Student: The target is large ribosomal subunit protein bL19 from Christiangramia forsetii.

Target sequence: MESLVKYVQDEFVDRKDLPEFSAGDTITVYYEIKEGQKTRTQFFRGVVIQKRGTGSSQTFTIRKMSGTVGVERIFPINLPAIQKIEINKKGSVRRARIFYFRGLTGKKARIKEAIRK

Starting minibinder sequence: GPMSEAEIEEELRLLRKILKEMKKLEKDFKIVIKSFRENGDLEKAEEFQSLFEELLEQAEMVKMLIIILERMQ

Backbone model:
């Protein structure tokens, strides 16, 4: 019963139930992958850098850091393997600047203290 | 809502300024850490090394934000 409901939901919700997001937002895409005979849920969390196309042919690109290397994924909006999209931060690019500026200020103070001037 | 072209340009200006400040600070951290190690103050050297590594990580994130905004143009 539960497994049938899950598969039916995945087939019917791909286009209409995805949340609305914009370039500059941080989102997590949960998607299905196959490992042998079993299906697993994987996720990709990053910042939306681009949305291209319209309607059912629309794609979106997410970028994240993996260590020191930037990694991008392009997802068709109608990719059947997508189970869920979660918006973690709206306008995360604007908000990130404030965070990094505050972190910088603190580190400047530590260096000033260490130099004893 | 979506960022306007003017908003993207201003955000890029600010992030580039922040990245320049981070790079200056990286140089200062290297000097201070070296000084602590040469003086045998290993506890302070380790403390500042941890802050330095955090700064490097943050600089990479700022670089990513700049790339994102450039791509949005």
């Amino acid at each position: 019963m539960e497994s049938l409901v899950k598969y039916v939901q995945d087939e019917f919700v791909d286009r209409k139930d995805l949340p609305e997001f914009s370039a500059g937002d941080t989102i997590t895409v949960y998607y299905e992958i196959k490992e042998g005979q079993k299906t697993r849920t994987q996720f990709f969390r990053g910042v939306v850098i681009q949305k291209r196309g319209t309607g059912s042919s629309q794609t979106f690109t997410i970028r994240k850091m993996s260590g020191t290397v930037g990694v991008e994924r392009i997802f068709p909006i109608n990719l059947p393997a997508i189970q869920k999209i979660e918006i973690n931060k709206k306008g995360s690019v604007r908000r990130a600047r404030i965070f990094y500026f505050r972190g910088l200020t603190g580190k400047k103070a530590r260096i000033k203290e260490a130099i004893r001037k | 809502g979506p960022m306007s072209e003017a908003e993207i340009e201003e955000e890029l200006r600010l992030l580039r300024k922040i990245l320049k400040e981070m790079k200056k600070l990286e140089k200062d951290f290297k000097i201070v850490i070296k000084s602590f190690r040469e003086n045998g103050d290993l506890e302070k050297a380790e403390e500042f090394q941890s802050l330095f590594e955090e700064l490097l990580e943050q600089a990479e994130m700022v670089k990513m934000l700049i790339i994102i905004l450039e791509r949005m143009q």

Tutor: Every structure and binding outcome here comes from prediction rather than measurement.

Student: The first variant combines F48Y, M64I and L65I. In the starting binder, F48 touches target R110, I111 and A114, M64 touches target R63, K64 and M65, and L65 touches target A96 and Y100. Is complex formation favoured or disfavoured?

Tutor: Neither, by prediction, so the starting design remains the baseline. Y48 hydrogen-bonds to the target's R110 backbone but leaves I111, while I64 meets target V47 and R63, and I65 meets target V93 and A96. Gains and losses may cancel.

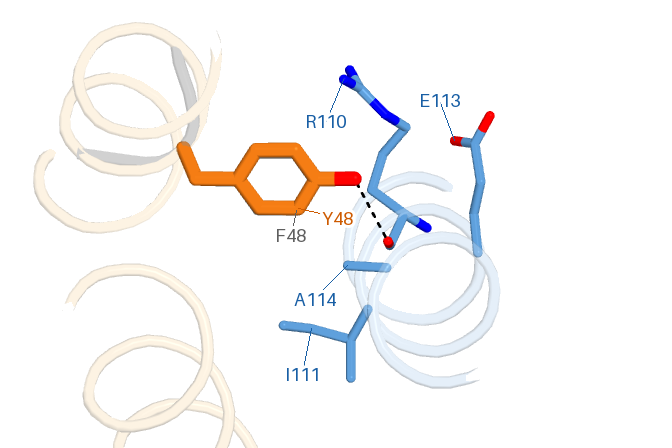
F48Y near target R110, I111 and A114, with the old binder overlaid on the new pose, the old side chain gray, the new one orange and target residues blue. In every panel, a dashed line is a polar contact in that particular model; some don't hold up in repeat predictions, and the text doesn't count them.

Student: Binder L14 lies against target R97. Would L14D hurt how the binder sticks?

Tutor: Yes, it's predicted to hurt badly. No reliable bound arrangement emerges. Aspartate could in principle pair with arginine, but it is short and a poor helix former, which may unsettle the binder's first helix.

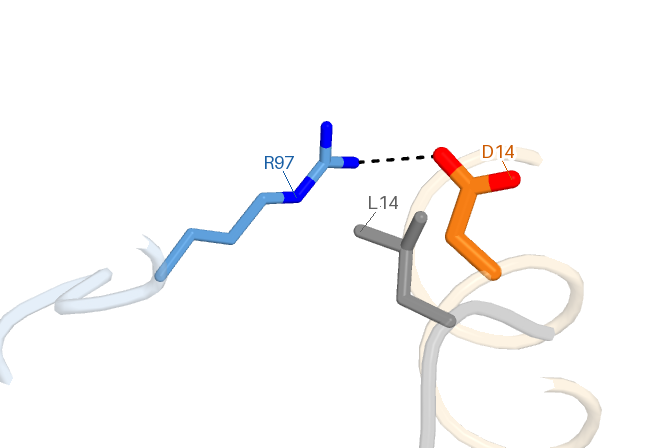
L14D beside target R97.

Student: Binder E11 forms a salt bridge with target R97, Q58 touches target Y100 and hydrogen-bonds to K107, and L65 meets target A96 and Y100. What consequence do E11Q, Q58W and L65M have together?

Tutor: Predicted binding becomes weaker. Q11 hydrogen-bonds to target R97, W58 spreads over target F99, Y100, G103 and K107, and M65 keeps the leucine's partners. Losing the charge pair or the glutamine's hydrogen bond may matter, but the mutations can't be separated.

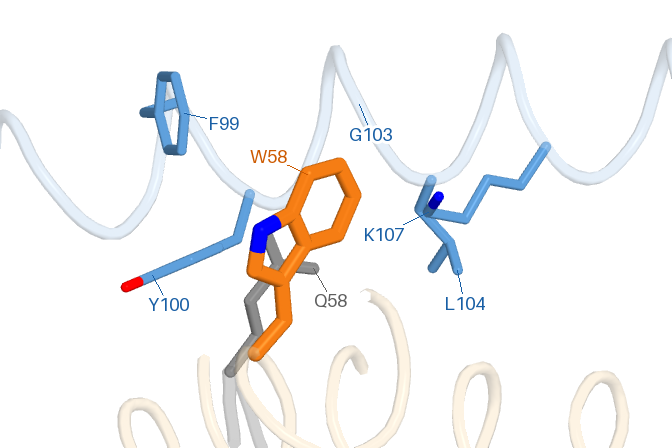
Q58W among target F99, Y100, G103 and K107.

Student: Binder F48, in the second helix, rests on target R110, I111 and A114. What is the expected outcome of F48D relative to the baseline?

Tutor: Likely impaired, and severely. The binder can't be placed with confidence. A small charged group is probably a poor substitute for a ring covering nonpolar surface, even with an arginine nearby.

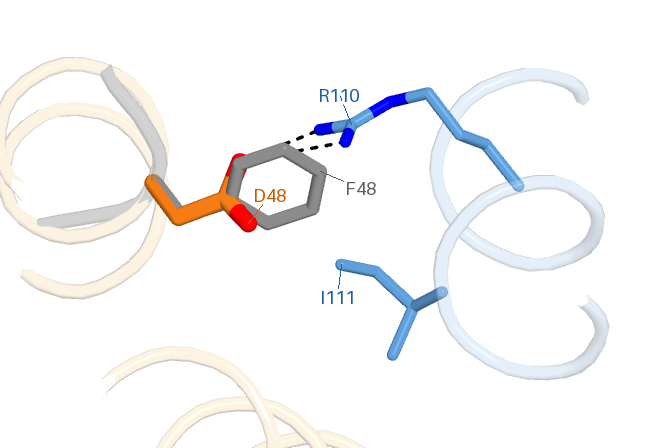
F48D near target R110 and I111, with the old binder overlaid on the new pose.

Student: Binder M3 touches target R94, L25 touches target K107, K108 and I111, and L51 touches target R110. True or false: M3D, L25I and L51Q together change binding very little.

Tutor: False; modelled binding deteriorates. D3 has no lasting partner, I25 shifts to target L104 and K108, and Q51 only grazes target K107 and R110. Reduced nonpolar contact is a plausible cause, though no single mutation can be blamed.

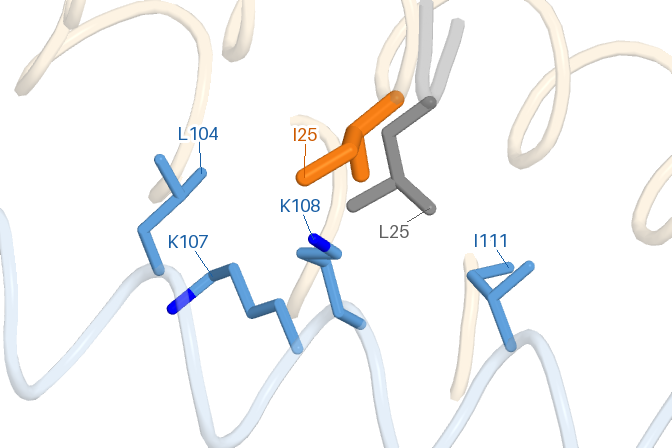
L25I among target L104, K107, K108 and I111.

Student: Binder L65 sits against target A96 and Y100. Does L65N make this a weaker binder?

Tutor: No, predicted binding is essentially unchanged, and the baseline stays. N65 touches target V93 and hydrogen-bonds to Y100, which may make up for losing the leucine's greasy surface.

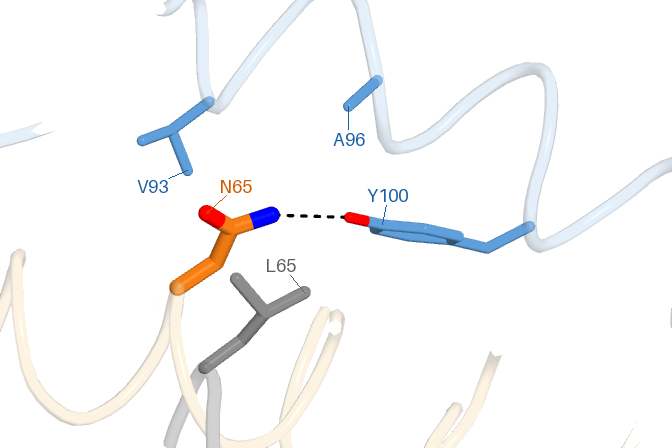
L65N near target V93, A96 and Y100.

Student: F48W enlarges the binder ring that contacts target R110, I111 and A114. Does that favour or disfavour the complex?

Tutor: It is predicted to be strongly disfavoured. There is no dependable pose to read contacts from. Since tyrosine is tolerated in a combined variant and aspartate fares badly, the site seems to suit a ring of about phenylalanine's size.

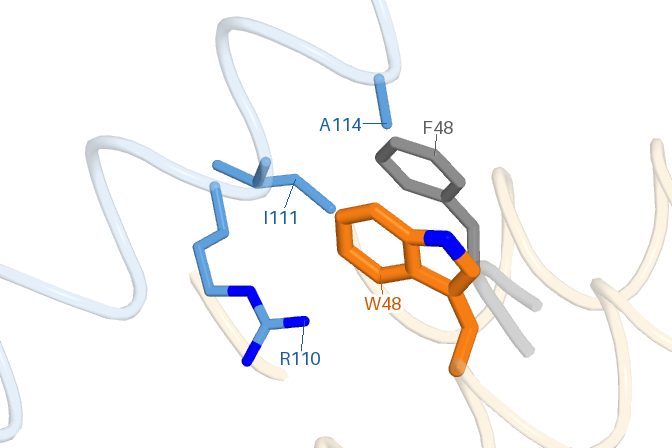
F48W beside target R110, I111 and A114.

Student: Binder Q58 contacts target Y100 and K107, M64 lies along target R63, K64 and M65, and I67 touches target R63. Would Q58M, M64I and I67E together hurt binding?

Tutor: No, they're actually expected to help, and this variant becomes the baseline. M58 lies against target Y100 and G103, and I64 against target V47 and R63, while E67 sits near the like-charged target E72. A better nonpolar fit may outweigh that repulsion, but no mutation earns the credit alone.

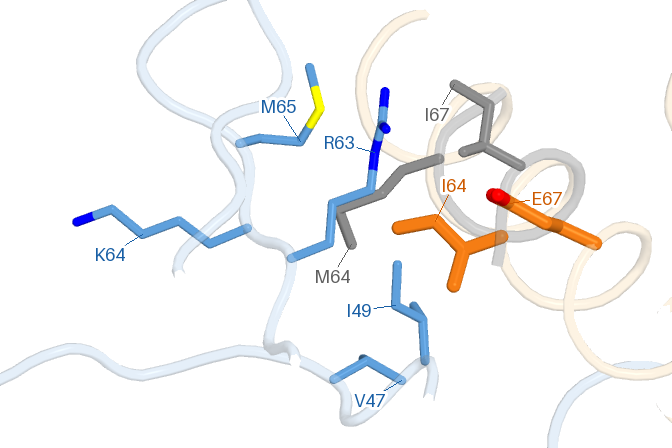
M64I and I67E near target V47, I49, R63 and M65.

Student: Binder I64 now touches target V47 and R63. What does I64W do to binding?

Tutor: Computed binding becomes slightly weaker, so isoleucine stays. W64 keeps target V47 but trades R63 for M65. The bulky ring may sit a little less comfortably on these target strands.

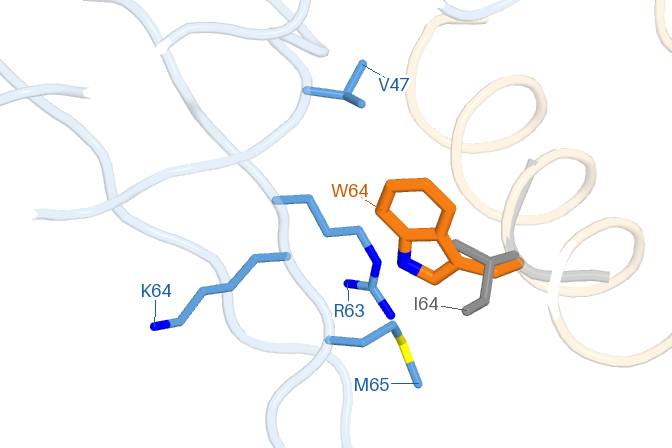
I64W near target V47, R63 and M65, with the old binder overlaid on the new pose.

Student: Binder L14 touches target R97, M58 touches target Y100 and G103, and M72 has no consistent partner. How should L14E, M58Q and M72Q compare with the baseline?

Tutor: Likely comparable, so they aren't kept. E14 only brushes target R97, Q72 skims target A23, and Q58 regains its hydrogen bond to target K107. Tolerance of glutamate here suggests that L14D suffers from aspartate's length or helix preference more than its charge.

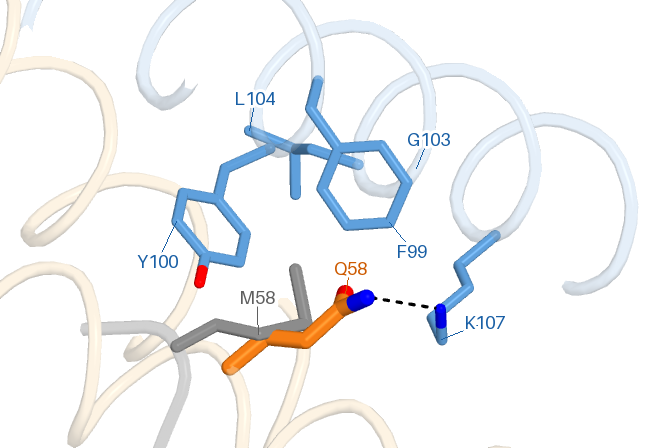
M58Q among target Y100, G103 and K107.

Student: Binder L65 still meets target A96 and Y100. True or false: L65Y leaves binding much as it is.

Tutor: False; predicted binding improves slightly, and L65Y joins the baseline. Y65 keeps both partners and adds target V93. Isoleucine and asparagine also reach that valine, so the benefit may come from a ring spanning the whole patch.

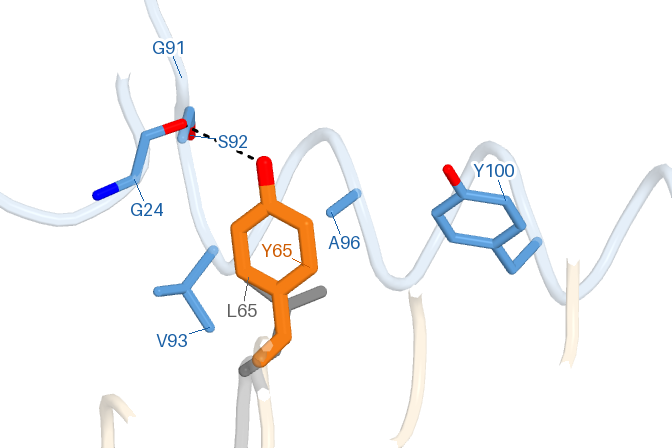
L65Y among target S92, V93, A96 and Y100.

Student: Binder E54 lies against target K107 and forms a salt bridge with it. Does E54W weaken the binder?

Tutor: Yes, it is predicted to be far weaker. W54 touches target G103 and K107 but can't pair with the charge, and binder L25 and D28 both lose target I111. The salt bridge may help hold this region in register, or the large ring may displace it.

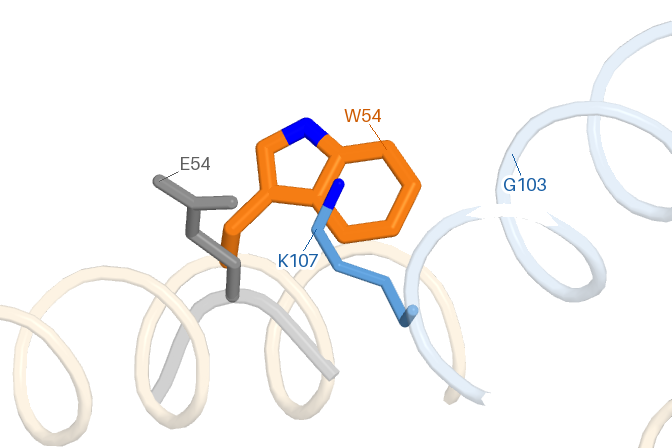
E54W beside target G103 and K107.

Student: Binder E47 pairs with target R110. Binder E67 now pairs with target R63, though still near E72. Binder R71 touches target I49, hydrogen-bonds to Q50 and pairs with E72. Is the complex favoured or disfavoured by E47N, E67D and R71T?

Tutor: Disfavoured, according to the prediction. N47 and D67 make no persistent contact, and T71 hardly reaches target Q50. The lost salt bridges are the likely cost, though their individual shares are unknown.

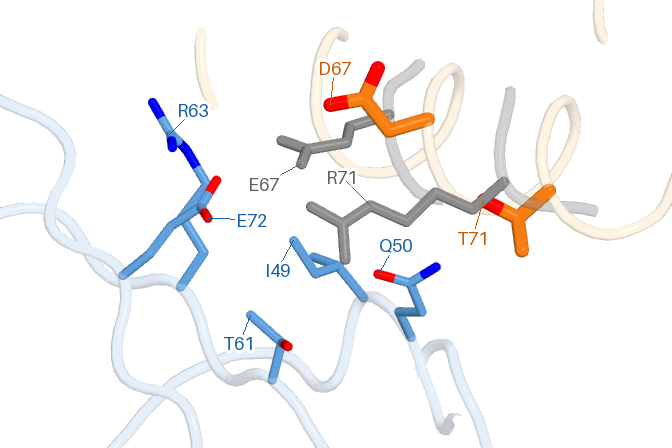
R71T and E67D near target I49, Q50, R63 and E72.

Student: Binder I18 rests on target F101. Would I18L hurt its grip?

Tutor: No, likely no real effect, so I18 stays. L18 reaches target Y100 and L104 as well as F101, but binder E21 loses its contact with target L104. Contact seems to be redistributed without a better overall fit.

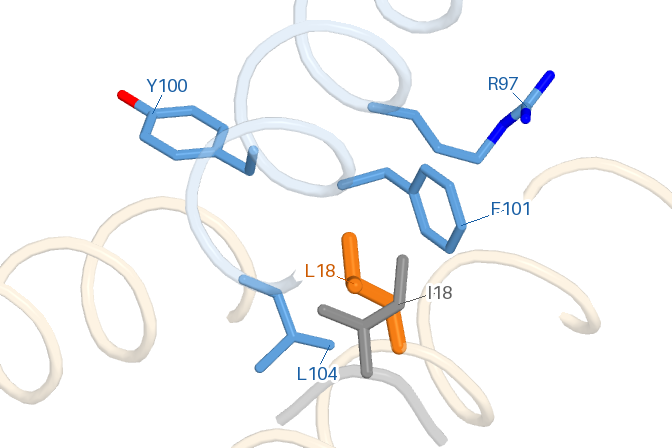
I18L among target Y100, F101 and L104.

Student: Binder L69 touches target V93. What consequence does L69Y have?

Tutor: Modelled binding becomes slightly stronger, and L69Y is carried forward. Y69 stays against target V93 and hydrogen-bonds to its backbone. Binder Y65 also gains contact with target G24 and a hydrogen bond to the target's S92 backbone. These bonds may anchor this end of the helix.

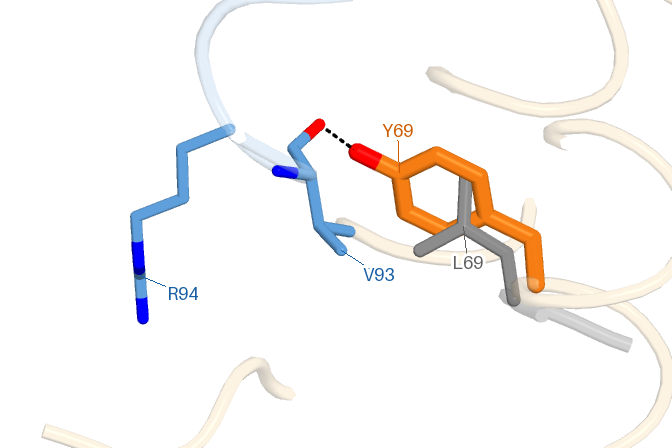
L69Y beside target V93 and R94.

Student: Binder E67 has a salt bridge to target R63 but lies close to the negative target E72. What outcome is expected for E67I?

Tutor: Probably on a par with the baseline, which keeps E67. I67 nestles against target I49 and R63. Nonpolar contact and relief from repulsion may balance the lost salt bridge.

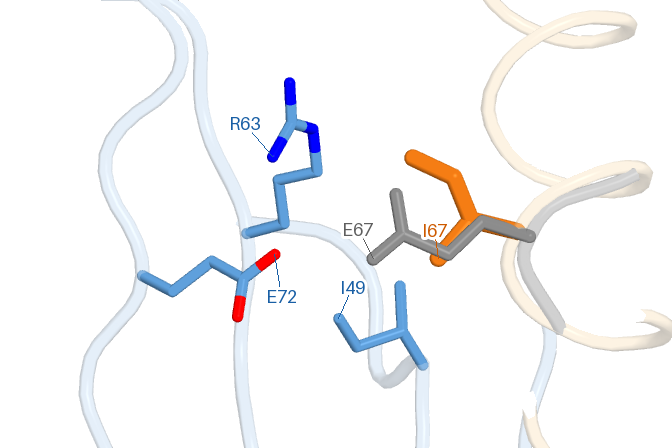
E67I among target I49, R63 and E72.

Student: Binder I68 contacts target A23, I49 and V93. True or false: I68Y changes binding very little.

Tutor: False; predicted binding deteriorates sharply. Y68 touches target G24, V47, I49 and V93, while contacts shift along the binder's first helix, where I18 loses target F101. The ring may be too large for this spot and push the binder out of its fit.

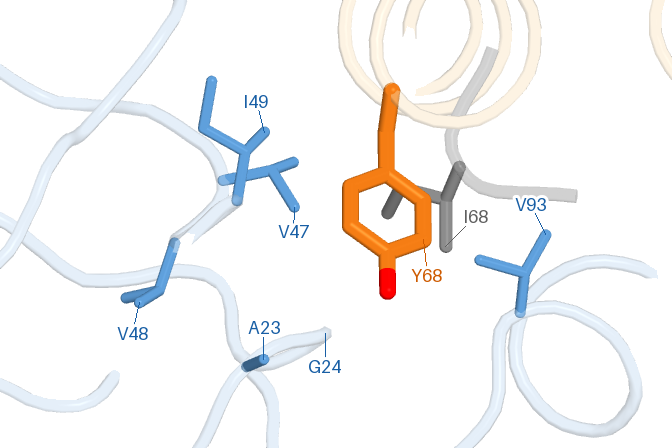
I68Y among target A23, G24, V47, I49 and V93.

Student: Binder Y69 touches target V93 and hydrogen-bonds to its backbone. Does Y69H make a weaker binder?

Tutor: No, computed binding is about the same, and Y69 stays. H69 preserves both interactions, suggesting that either hydrogen-bonding ring can serve.

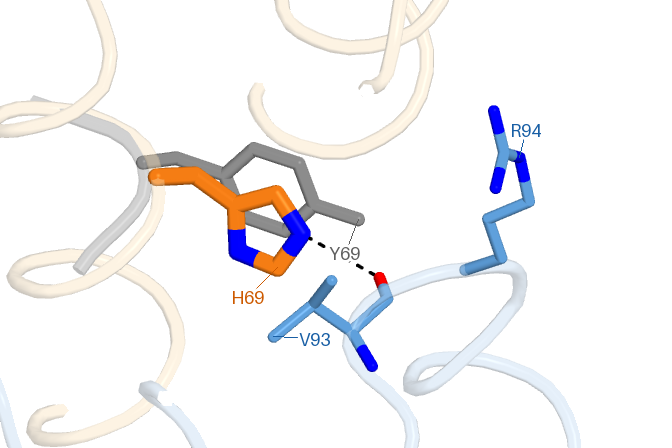
Y69H beside target V93 and R94.

Student: Which design is best overall?

Tutor: The one carrying Q58M, M64I, L65Y, I67E and L69Y. It is predicted to bind far better than the start, with moderate confidence in its modelled interface.

Final sequence: GPMSEAEIEEELRLLRKILKEMKKLEKDFKIVIKSFRENGDLEKAEEFQSLFEELLEMAEMVKIYIEIYERMQ

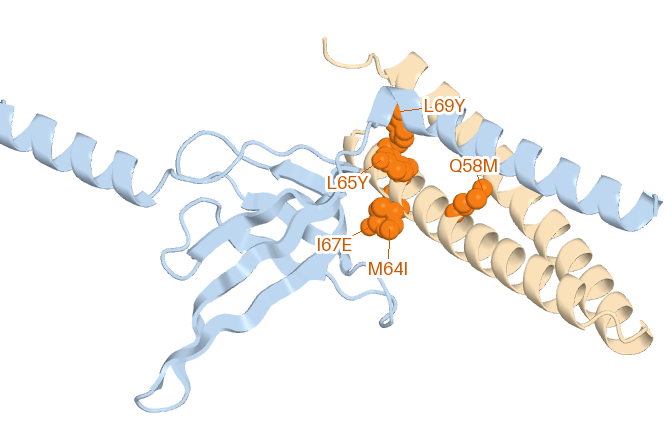
The whole final complex, with the target pale blue, the binder pale orange and side chains that differ from the start as orange spheres.

Student: What does this target want from a binder?

Tutor: The predictions favour nonpolar side chains along the target's helical surface, with acidic partners for its basic residues. Binder L14, I18, M22, L25, F29 and F48 cover the stretch from target R97 to A114, while binder E11, E21, E47 and E54 pair with target R97, K108, R110 and K107 respectively. Several of these are never mutated alone, so their roles rest mainly on the modelled contacts.

Against the target's strands, the predictions favour compact hydrophobic residues, with isoleucine at binder positions 64 and 68, alongside binder R71 reaching target E72. Near target V93, they modestly favour rings that can also hydrogen-bond to backbone: tyrosine at binder position 65, and tyrosine or histidine at 69. Binder position 58 appears to accept methionine or glutamine, and 67 glutamate or isoleucine.

They argue against aspartate at binder positions 14 and 48, against shortening the charged residues at 47, 67 and 71 together, and against oversized rings, especially tryptophan at 48 or 54 and tyrosine at 68.